Editing a minibinder against glycine cleavage system H protein

The target was glycine cleavage system H protein from Methylacidiphilum infernorum.

Target sequence: MNIPSDRLYTDTHEWVNVSGDVATVGITEHAQRELSDIVYIELPKVGERFNQKAVVGVVESVKAASDLYAPVSGEILAVNTQLVEQPSLINSNPYGEGWIFKMKMTNPDELSSLKDAEAYQELLQDKE

Starting minibinder: GMEEVAREVLRQIPFLDEYEEEVATVILRGGLRKLAREIRRNQLGPEEAARRLEELIDQFLRAFNSWVARYRAQ

Folding the sequences together gives this model.
Amino acid sequence: MNIPSDRLYTDTHEWVNVSGDVATVGITEHAQRELSDIVYIELPKVGERFNQKAVVGVVESVKAASDLYAPVSGEILAVNTQLVEQPSLINSNPYGEGWIFKMKMTNPDELSSLKDAEAYQELLQDKE
Amino acid sequence: GMEEVAREVLRQIPFLDEYEEEVATVILRGGLRKLAREIRRNQLGPEEAARRLEELIDQFLRAFNSWVARYRAQ
Repeated sequence: MNIPSDRLYTDTHEWVNVSGDVATVGITEHAQRELSDIVYIELPKVGERFNQKAVVGVVESVKAASDLYAPVSGEILAVNTQLVEQPSLINSNPYGEGWIFKMKMTNPDELSSLKDAEAYQELLQDKE
Repeated sequence: GMEEVAREVLRQIPFLDEYEEEVATVILRGGLRKLAREIRRNQLGPEEAARRLEELIDQFLRAFNSWVARYRAQ
């Protein structure tokens, strides 16, 4: 299972890549495998504000739907508009072109609650 | 409601297999669910709601046709 070491992870299978006060967010390879072929995504609006763990959007396949959660509190700066017509980019490239949204963090201390790659790998093993 | 709108839109797309219909249904229902929430949250009037529905149908058709093209090419 590919779990890049250059970013942080949530209990709900979002990855978070931090640059300055900006967090880029997507879902992990594990999460996209569990969903299978993703055919629909509900994206947040640029300018919308969310508290940590609030629902930001939805990712759906024929077999399942999964809420997307804000990994940190903040304001949406950008969304990946390519996903509107091609949400399967999340399946093929979850850590790159499959990024979903970017946030300006309003409380960076919340990053200390997130998991590094090793802790996330342990979380996946404990699920069984 | 949303079920009638979805059914009418899908009726306009000929020659779908069963899986293609399921995918179309997921995409369209997802969009309609979001629109219904936005209409309620933002208290949109009938004219604005109608404009948003037209935009949703156009977006759905682009997304579904793109998905169909990839699905049928494999």

All structures here were computer models, and every effect on binding was predicted from them rather than measured.

The first step was G30→L + R62→A. If these edits were made, binding would probably be severely compromised. In the starting design, G30 in the binder's second helix made a backbone hydrogen bond to target Y40, while R62 in the third helix lay against target E85 and formed a salt bridge with it. The variant could not be placed reliably on the target. Leucine may have crowded a close backbone approach, and alanine could not supply the charge, so either edit could have been responsible. The starting design remained the current lead.

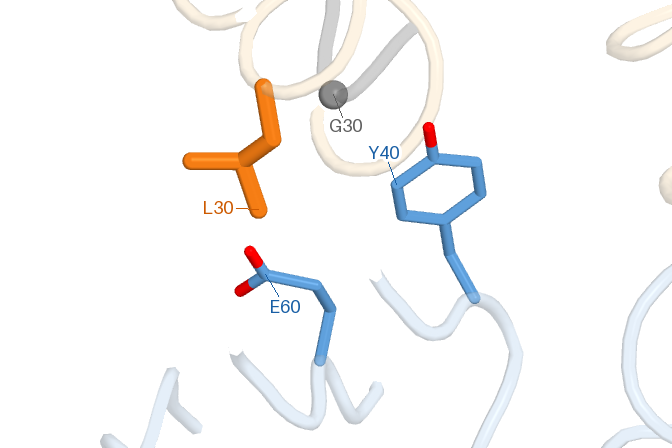
G30→L is shown near target Y40 and E60, with the old residue in gray, the new one in orange and the target's residues in blue. Only one of the repeated predictions is pictured each time, with dashes for its possible hydrogen bonds; the text goes by what most predictions agree on, which may be fewer bonds.

Next came A6→L + R11→A + S66→N, whose predicted effect on binding was favorable. Positions 6 and 11, in the first helix, had no lasting contact with the target before or after. S66, in the third helix, had only grazed target E85, whereas asparagine hydrogen-bonded to its backbone, although binder R70 stopped resting on target Q86. The longer amide plausibly reached a partner that serine could not, but the edits were not tested separately. All three were carried forward in the new lead.

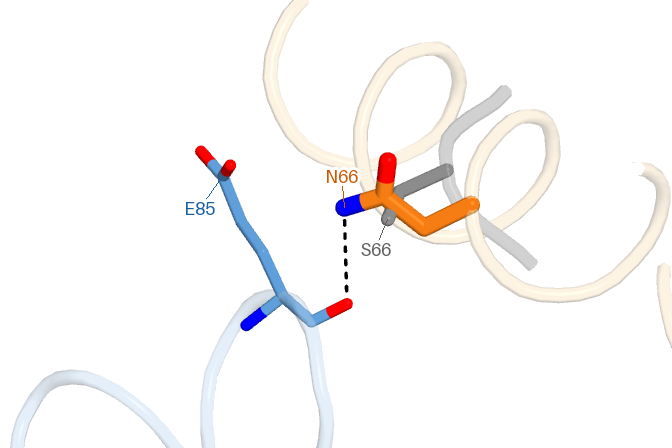
S66→N is shown with target E85.

For Y19→T + K34→N + R62→K, the predicted binding verdict was strongly unfavorable. In the second helix, Y19 had covered target V62 and K34 had lain along target E42, while R62 had paired with target E85. No dependable binding pose emerged. Each replacement was shorter than the original, so lost reach was a possible cause, even though lysine kept the positive charge at position 62.

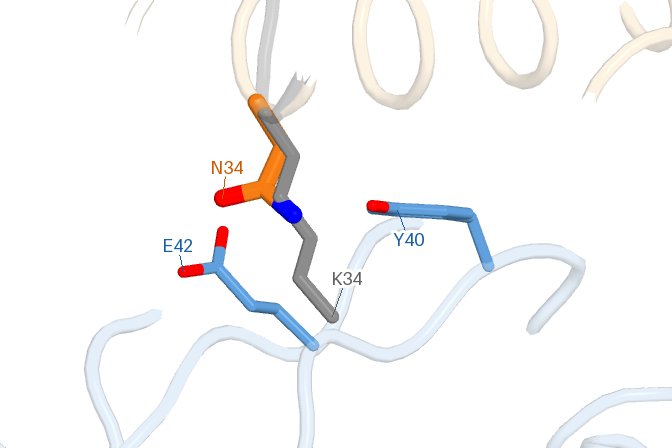
K34→N is shown with target Y40 and E42, the variant superimposed on the earlier design's pose.

According to the prediction, the G31→F variant bound about as well as the current lead. The glycine, in the second helix, had hardly reached target Y40. Phenylalanine nestled against target Y40 and V84, a suitable setting for a hydrophobic ring, but binder K34 lost its contact with target E42. The gain and the loss may have cancelled, and the edit was not kept.

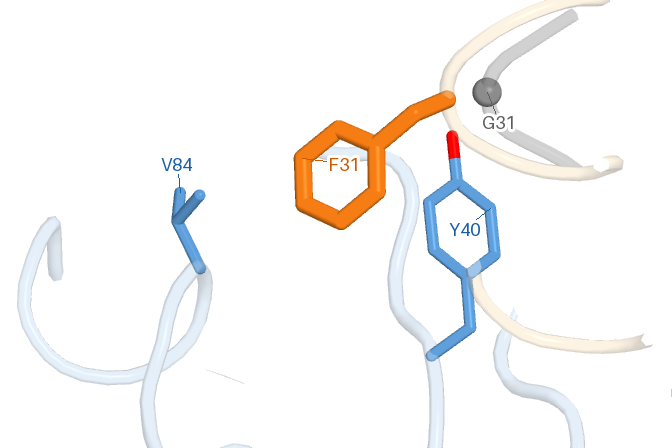
G31→F is shown with target Y40 and V84.

Against the current lead, K34→E + N66→A was predicted to make a much poorer binder. Glutamate at position 34 hydrogen-bonded to target Y40 in place of the lysine's contact with target E42, bringing negative charge toward an acidic patch. Alanine at position 66 gave up the hydrogen bond to the backbone of target E85. Binder R70 also lost the hydrogen bond it made to target S88 in the lead. The new bond apparently did not make up for these changes.

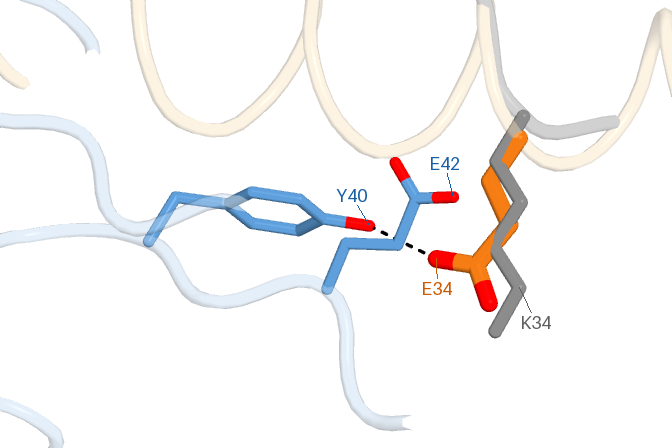
K34→E is shown with target Y40 and E42.

If E22→P were made, binding would probably suffer badly. E22, in the second helix, had rested against V62 in a target loop, and the proline variant had no trustworthy pose. Proline lacks the backbone NH that helical hydrogen bonding needs, so it may have distorted a helix that carried much of the interface.

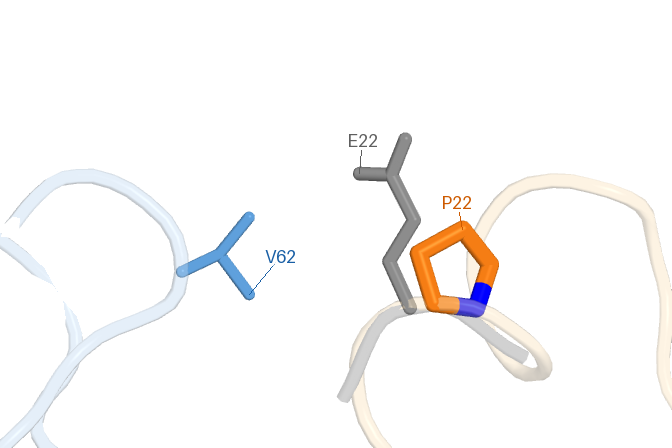
E22→P is shown with target V62, the variant overlaid on the earlier design's pose.

The predicted effect of R33→Y + R62→K + A63→R was highly detrimental. R33, in the second helix, had formed a salt bridge with target E60, and both R62 and A63 had sat against target E85. The variant's position on the target was uncertain. Tyrosine removed a complementary charge, lysine altered the geometry of another, and arginine needed far more room than alanine. Any of these could have contributed.

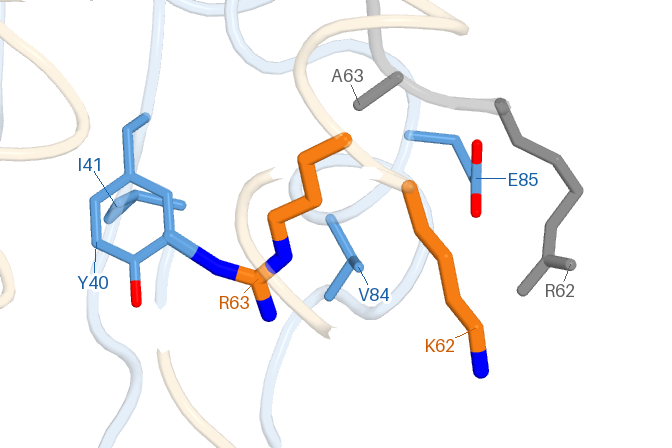
A63→R and R62→K are shown with target Y40, I41, V84 and E85.

With R62→H + N66→H, the computed verdict on binding was very unfavorable. H62 made no consistent contact where arginine had formed its salt bridge, and H66 only brushed target E85 where asparagine had bonded to the backbone. Binder Q59 also came away from target V84, and binder A63 from target E85. Histidine, mostly uncharged at neutral pH and built around a rigid ring, seemed unable to fill these roles, and this stretch of the third helix loosened its hold.

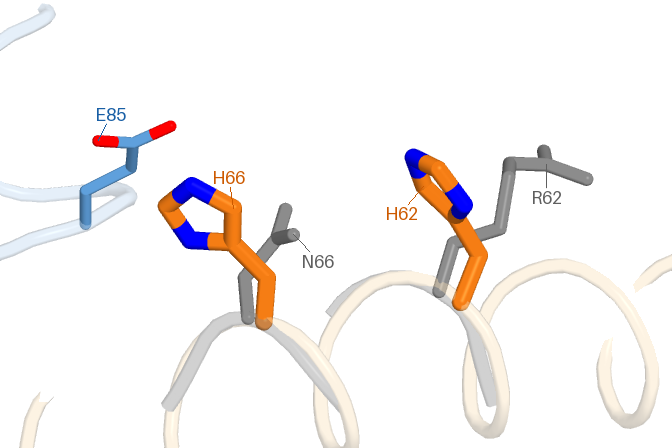
N66→H and R62→H are shown with target E85, the old binder superimposed on the new pose.

The prediction had the Y19→K + I27→V + E38→Q variant binding far worse than the current lead. Y19 had lain on target V62, I27 in the second helix had pressed on target V39, and E38 had just skimmed target K45. No convincing complex was modelled. Losing an aromatic ring and trimming the isoleucine may have left the target's valines less well covered, though the individual costs were unknown.

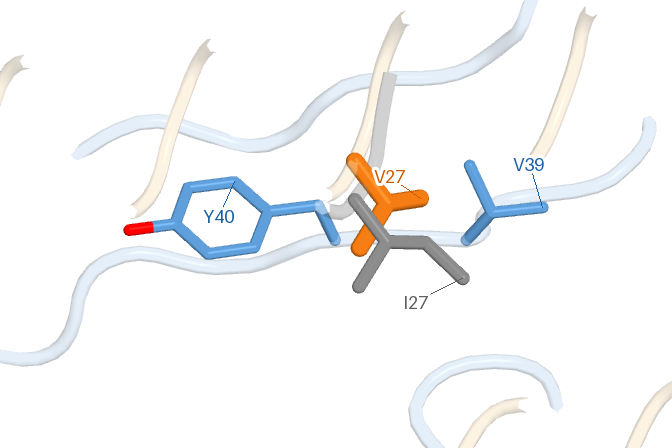
I27→V is shown with target V39 and Y40, the variant laid over the earlier design's pose.

Relative to the current lead, W67→M was predicted to leave a much weaker binder. W67, in the third helix, had hydrogen-bonded to D37 in a target loop, and the methionine variant lacked a reliable pose. Methionine is hydrophobic but offers neither the broad ring nor the NH donor of tryptophan. As a single edit, this pointed directly to the importance of W67.

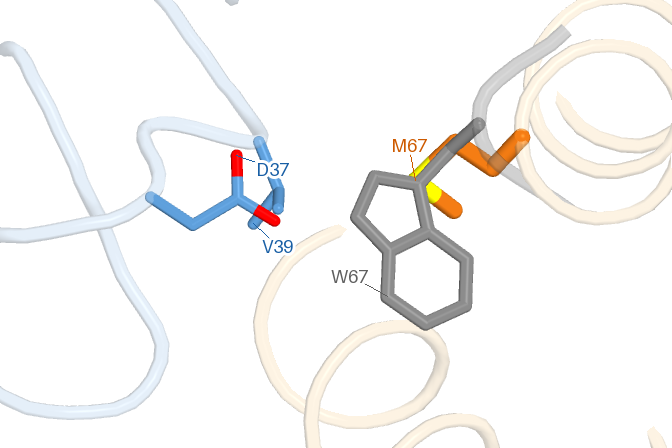
W67→M is shown with target D37 and V39, the variant placed on the earlier design's pose.

If E22→M + E38→D were made, binding would probably be compromised. Methionine lay against target V62 just as glutamate had, while the shorter aspartate lost a marginal contact with target K45. A more hydrophobic partner for a valine might have seemed attractive, but these small contact changes did not clearly explain the decline.

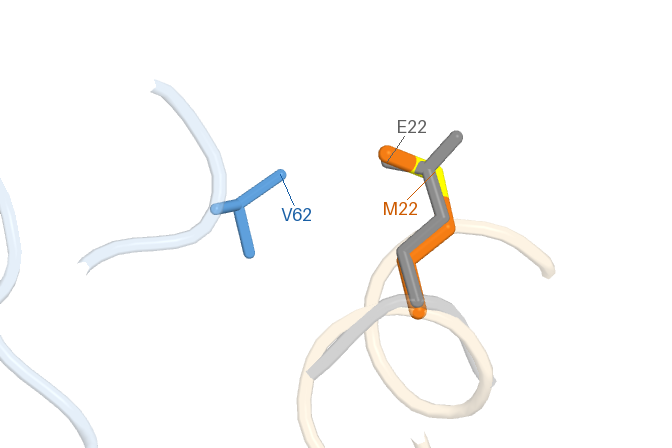
E22→M is shown with target V62.

The computed effect of L56→V on binding was favorable. Neither leucine nor valine at this third-helix position touched the target consistently, so the contacts offered no explanation. The smaller side chain may have adjusted how the binder's helices sat together. The edit was carried forward, and this variant became the current lead.

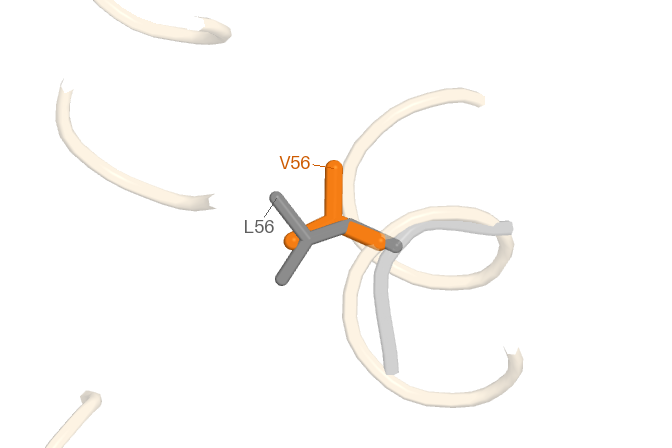
L56→V is shown, with no target residue near enough to be drawn.

Looking at G31→I + W67→V, the predicted verdict was strongly unfavorable. I31 settled against target Y40, which glycine had scarcely touched, and V67 leaned on target V39 but could not keep the hydrogen bond to target D37. Binder V26 gained contact with target E60 and binder I27 with target Y40, while binder A63 left target E85. Given the earlier methionine result, removing tryptophan was the likelier cause, and the added packing did not rescue the design.

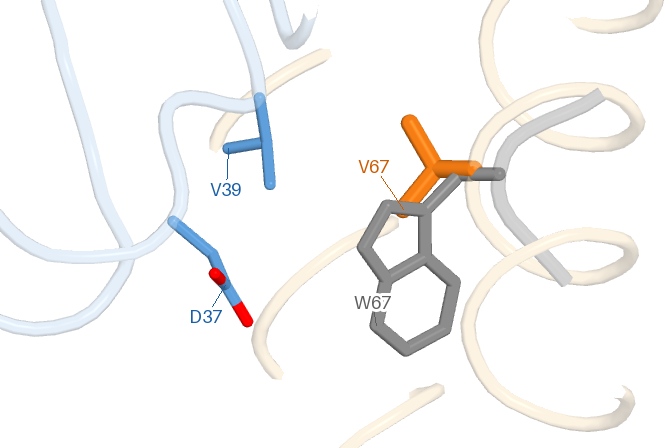
W67→V is shown with target D37 and V39.

According to the prediction, V23→E + G30→M + R70→W bound much worse than the current lead. V23, in the second helix, had fitted against target V39 and V62, G30 had bonded to target Y40, and R70 in the third helix had bonded to target S88. The variant's pose was unresolved. A charge in a hydrophobic contact, bulk in place of glycine and the loss of a flexible polar side chain were all plausible liabilities.

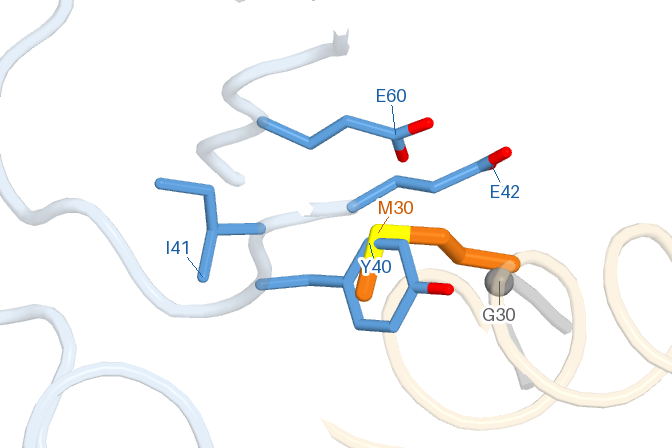
G30→M is shown with target Y40, I41, E42 and E60, the variant superimposed on the earlier design's pose.

Against the current lead, E22→K + R70→F was predicted to give a poorer binder. Lysine kept the contact with target V62, but phenylalanine could not hydrogen-bond to target S88 and found no other stable partner. Binder V26 shifted from target V62 to target E60. The lost bond or the altered packing may have caused the decline.

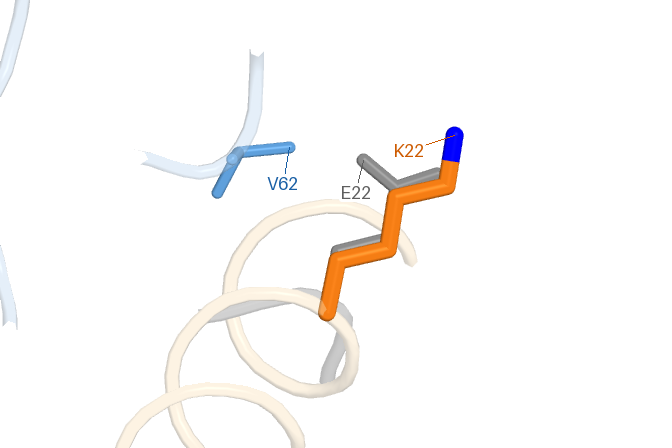
E22→K is shown with target V62.

If E22→W were made, binding would probably be greatly weakened. Where glutamate had simply rested on target V62, tryptophan hydrogen-bonded to its backbone, and binder V26 lost contact with that same valine. The large ring may have disturbed the neighboring hydrophobic fit, a reminder that a new hydrogen bond need not be a net gain.

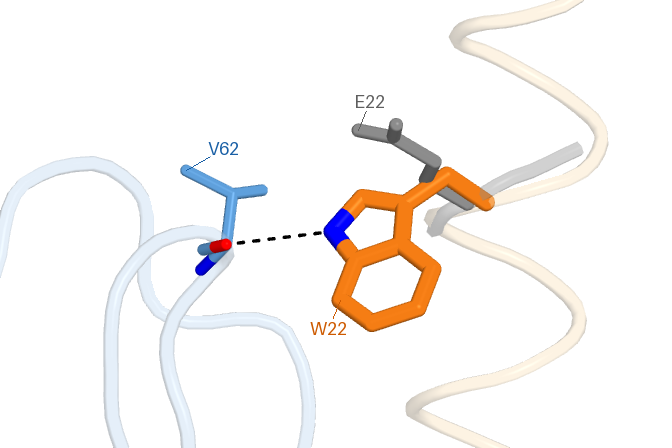
E22→W is shown with target V62.

The effect of G30→F + R33→Q + R70→M on binding was predicted to be severely detrimental. The original residues had supplied the backbone bond to target Y40, the salt bridge to target E60 and the hydrogen bond to target S88, respectively. The variant could not be docked with any certainty. Both arginines lost their charge, and phenylalanine, like leucine and methionine before it, may have been too large for position 30.

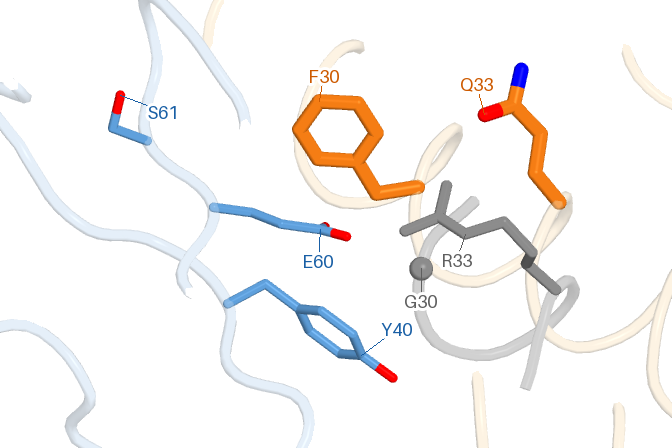
G30→F and R33→Q are shown with target Y40, E60 and S61.

For I27→T + K34→E, the expected binding verdict was heavily unfavorable. I27 had been seated on target V39 and K34 on target E42, and no credible pose remained. Threonine offered the valine a smaller, more polar surface, while glutamate may have been repelled by target E42.

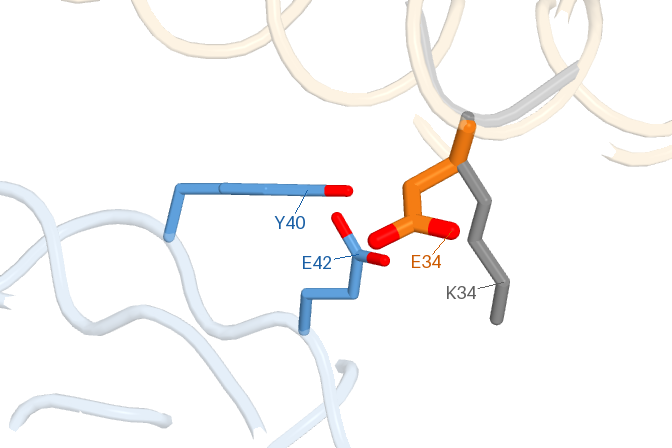
K34→E is shown with target Y40 and E42, the variant overlaid on the earlier design's pose.

According to the prediction, the G31→F + L61→Y variant bound better than the current lead. Phenylalanine again turned a faint contact into packing against target Y40 and V84, and this time binder K34 stayed on target E42. Position 61, in the third helix, had no lasting target contact as leucine or tyrosine, while binder N66 gained contact with target Q86. G31→F alone had been neutral before L56→V was adopted, so the gain could have come from L61→Y or from the edits acting together. Both were kept.

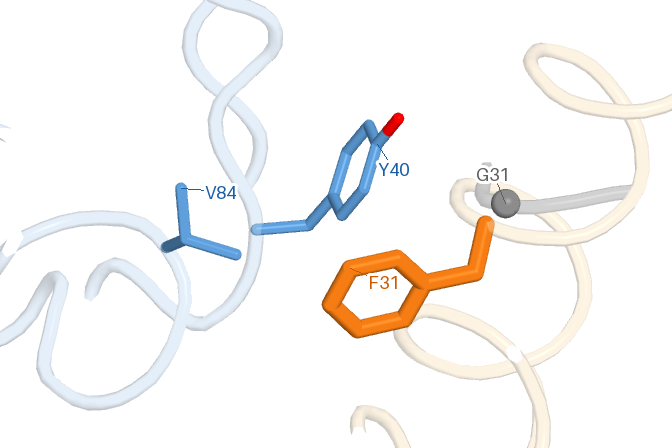
G31→F is shown with target Y40 and V84.

This was the best design overall, carrying A6→L + R11→A + G31→F + L56→V + L61→Y + S66→N. It was predicted to bind far better than the starting design, with a confidently modelled interface.

Final minibinder: GMEEVLREVLAQIPFLDEYEEEVATVILRGFLRKLAREIRRNQLGPEEAARRLEEVIDQFYRAFNNWVARYRAQ

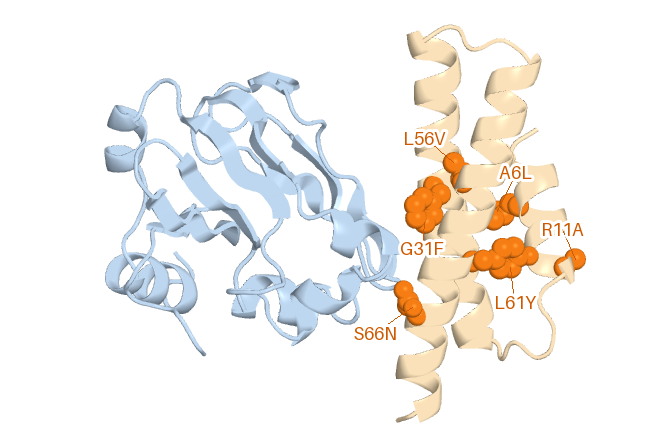
The whole final complex is shown with the target in pale blue, the binder in pale orange and the side chains that differ from the start as orange spheres.

For this target, the predictions favored hydrophobic packing bordered by positive charges and well-placed hydrogen bonds. Binder Y19, V23, V26 and I27 covered the patch formed by target V39 and V62, and beside them glutamate fared better at position 22 than any replacement tried. Glycine suited position 30, where the backbone met target Y40, whereas position 31 had room for a phenylalanine against target Y40 and V84.

The target's acidic residues were matched by long basic side chains on the binder: R33 with target E60, K34 and R37 with target E42, R62 with target E85, and R70, in the final model, with target D37 as well as S88. The favored design also kept tryptophan at position 67 to bond with target D37, asparagine at 66 for the backbone of target E85, and Q59 and a small A63 against target V84 and E85.

The predictions argued most directly against replacing W67 or putting proline or tryptophan at position 22. Bulk at position 30, negative charge at 34, smaller or polar residues on the valine patch and replacement of R33, R62 or R70 also accompanied poorer predicted binding, although only in combined edits. Positions away from the interface were worth exploring too, as L56→V improved predicted binding without any steady contact with the target.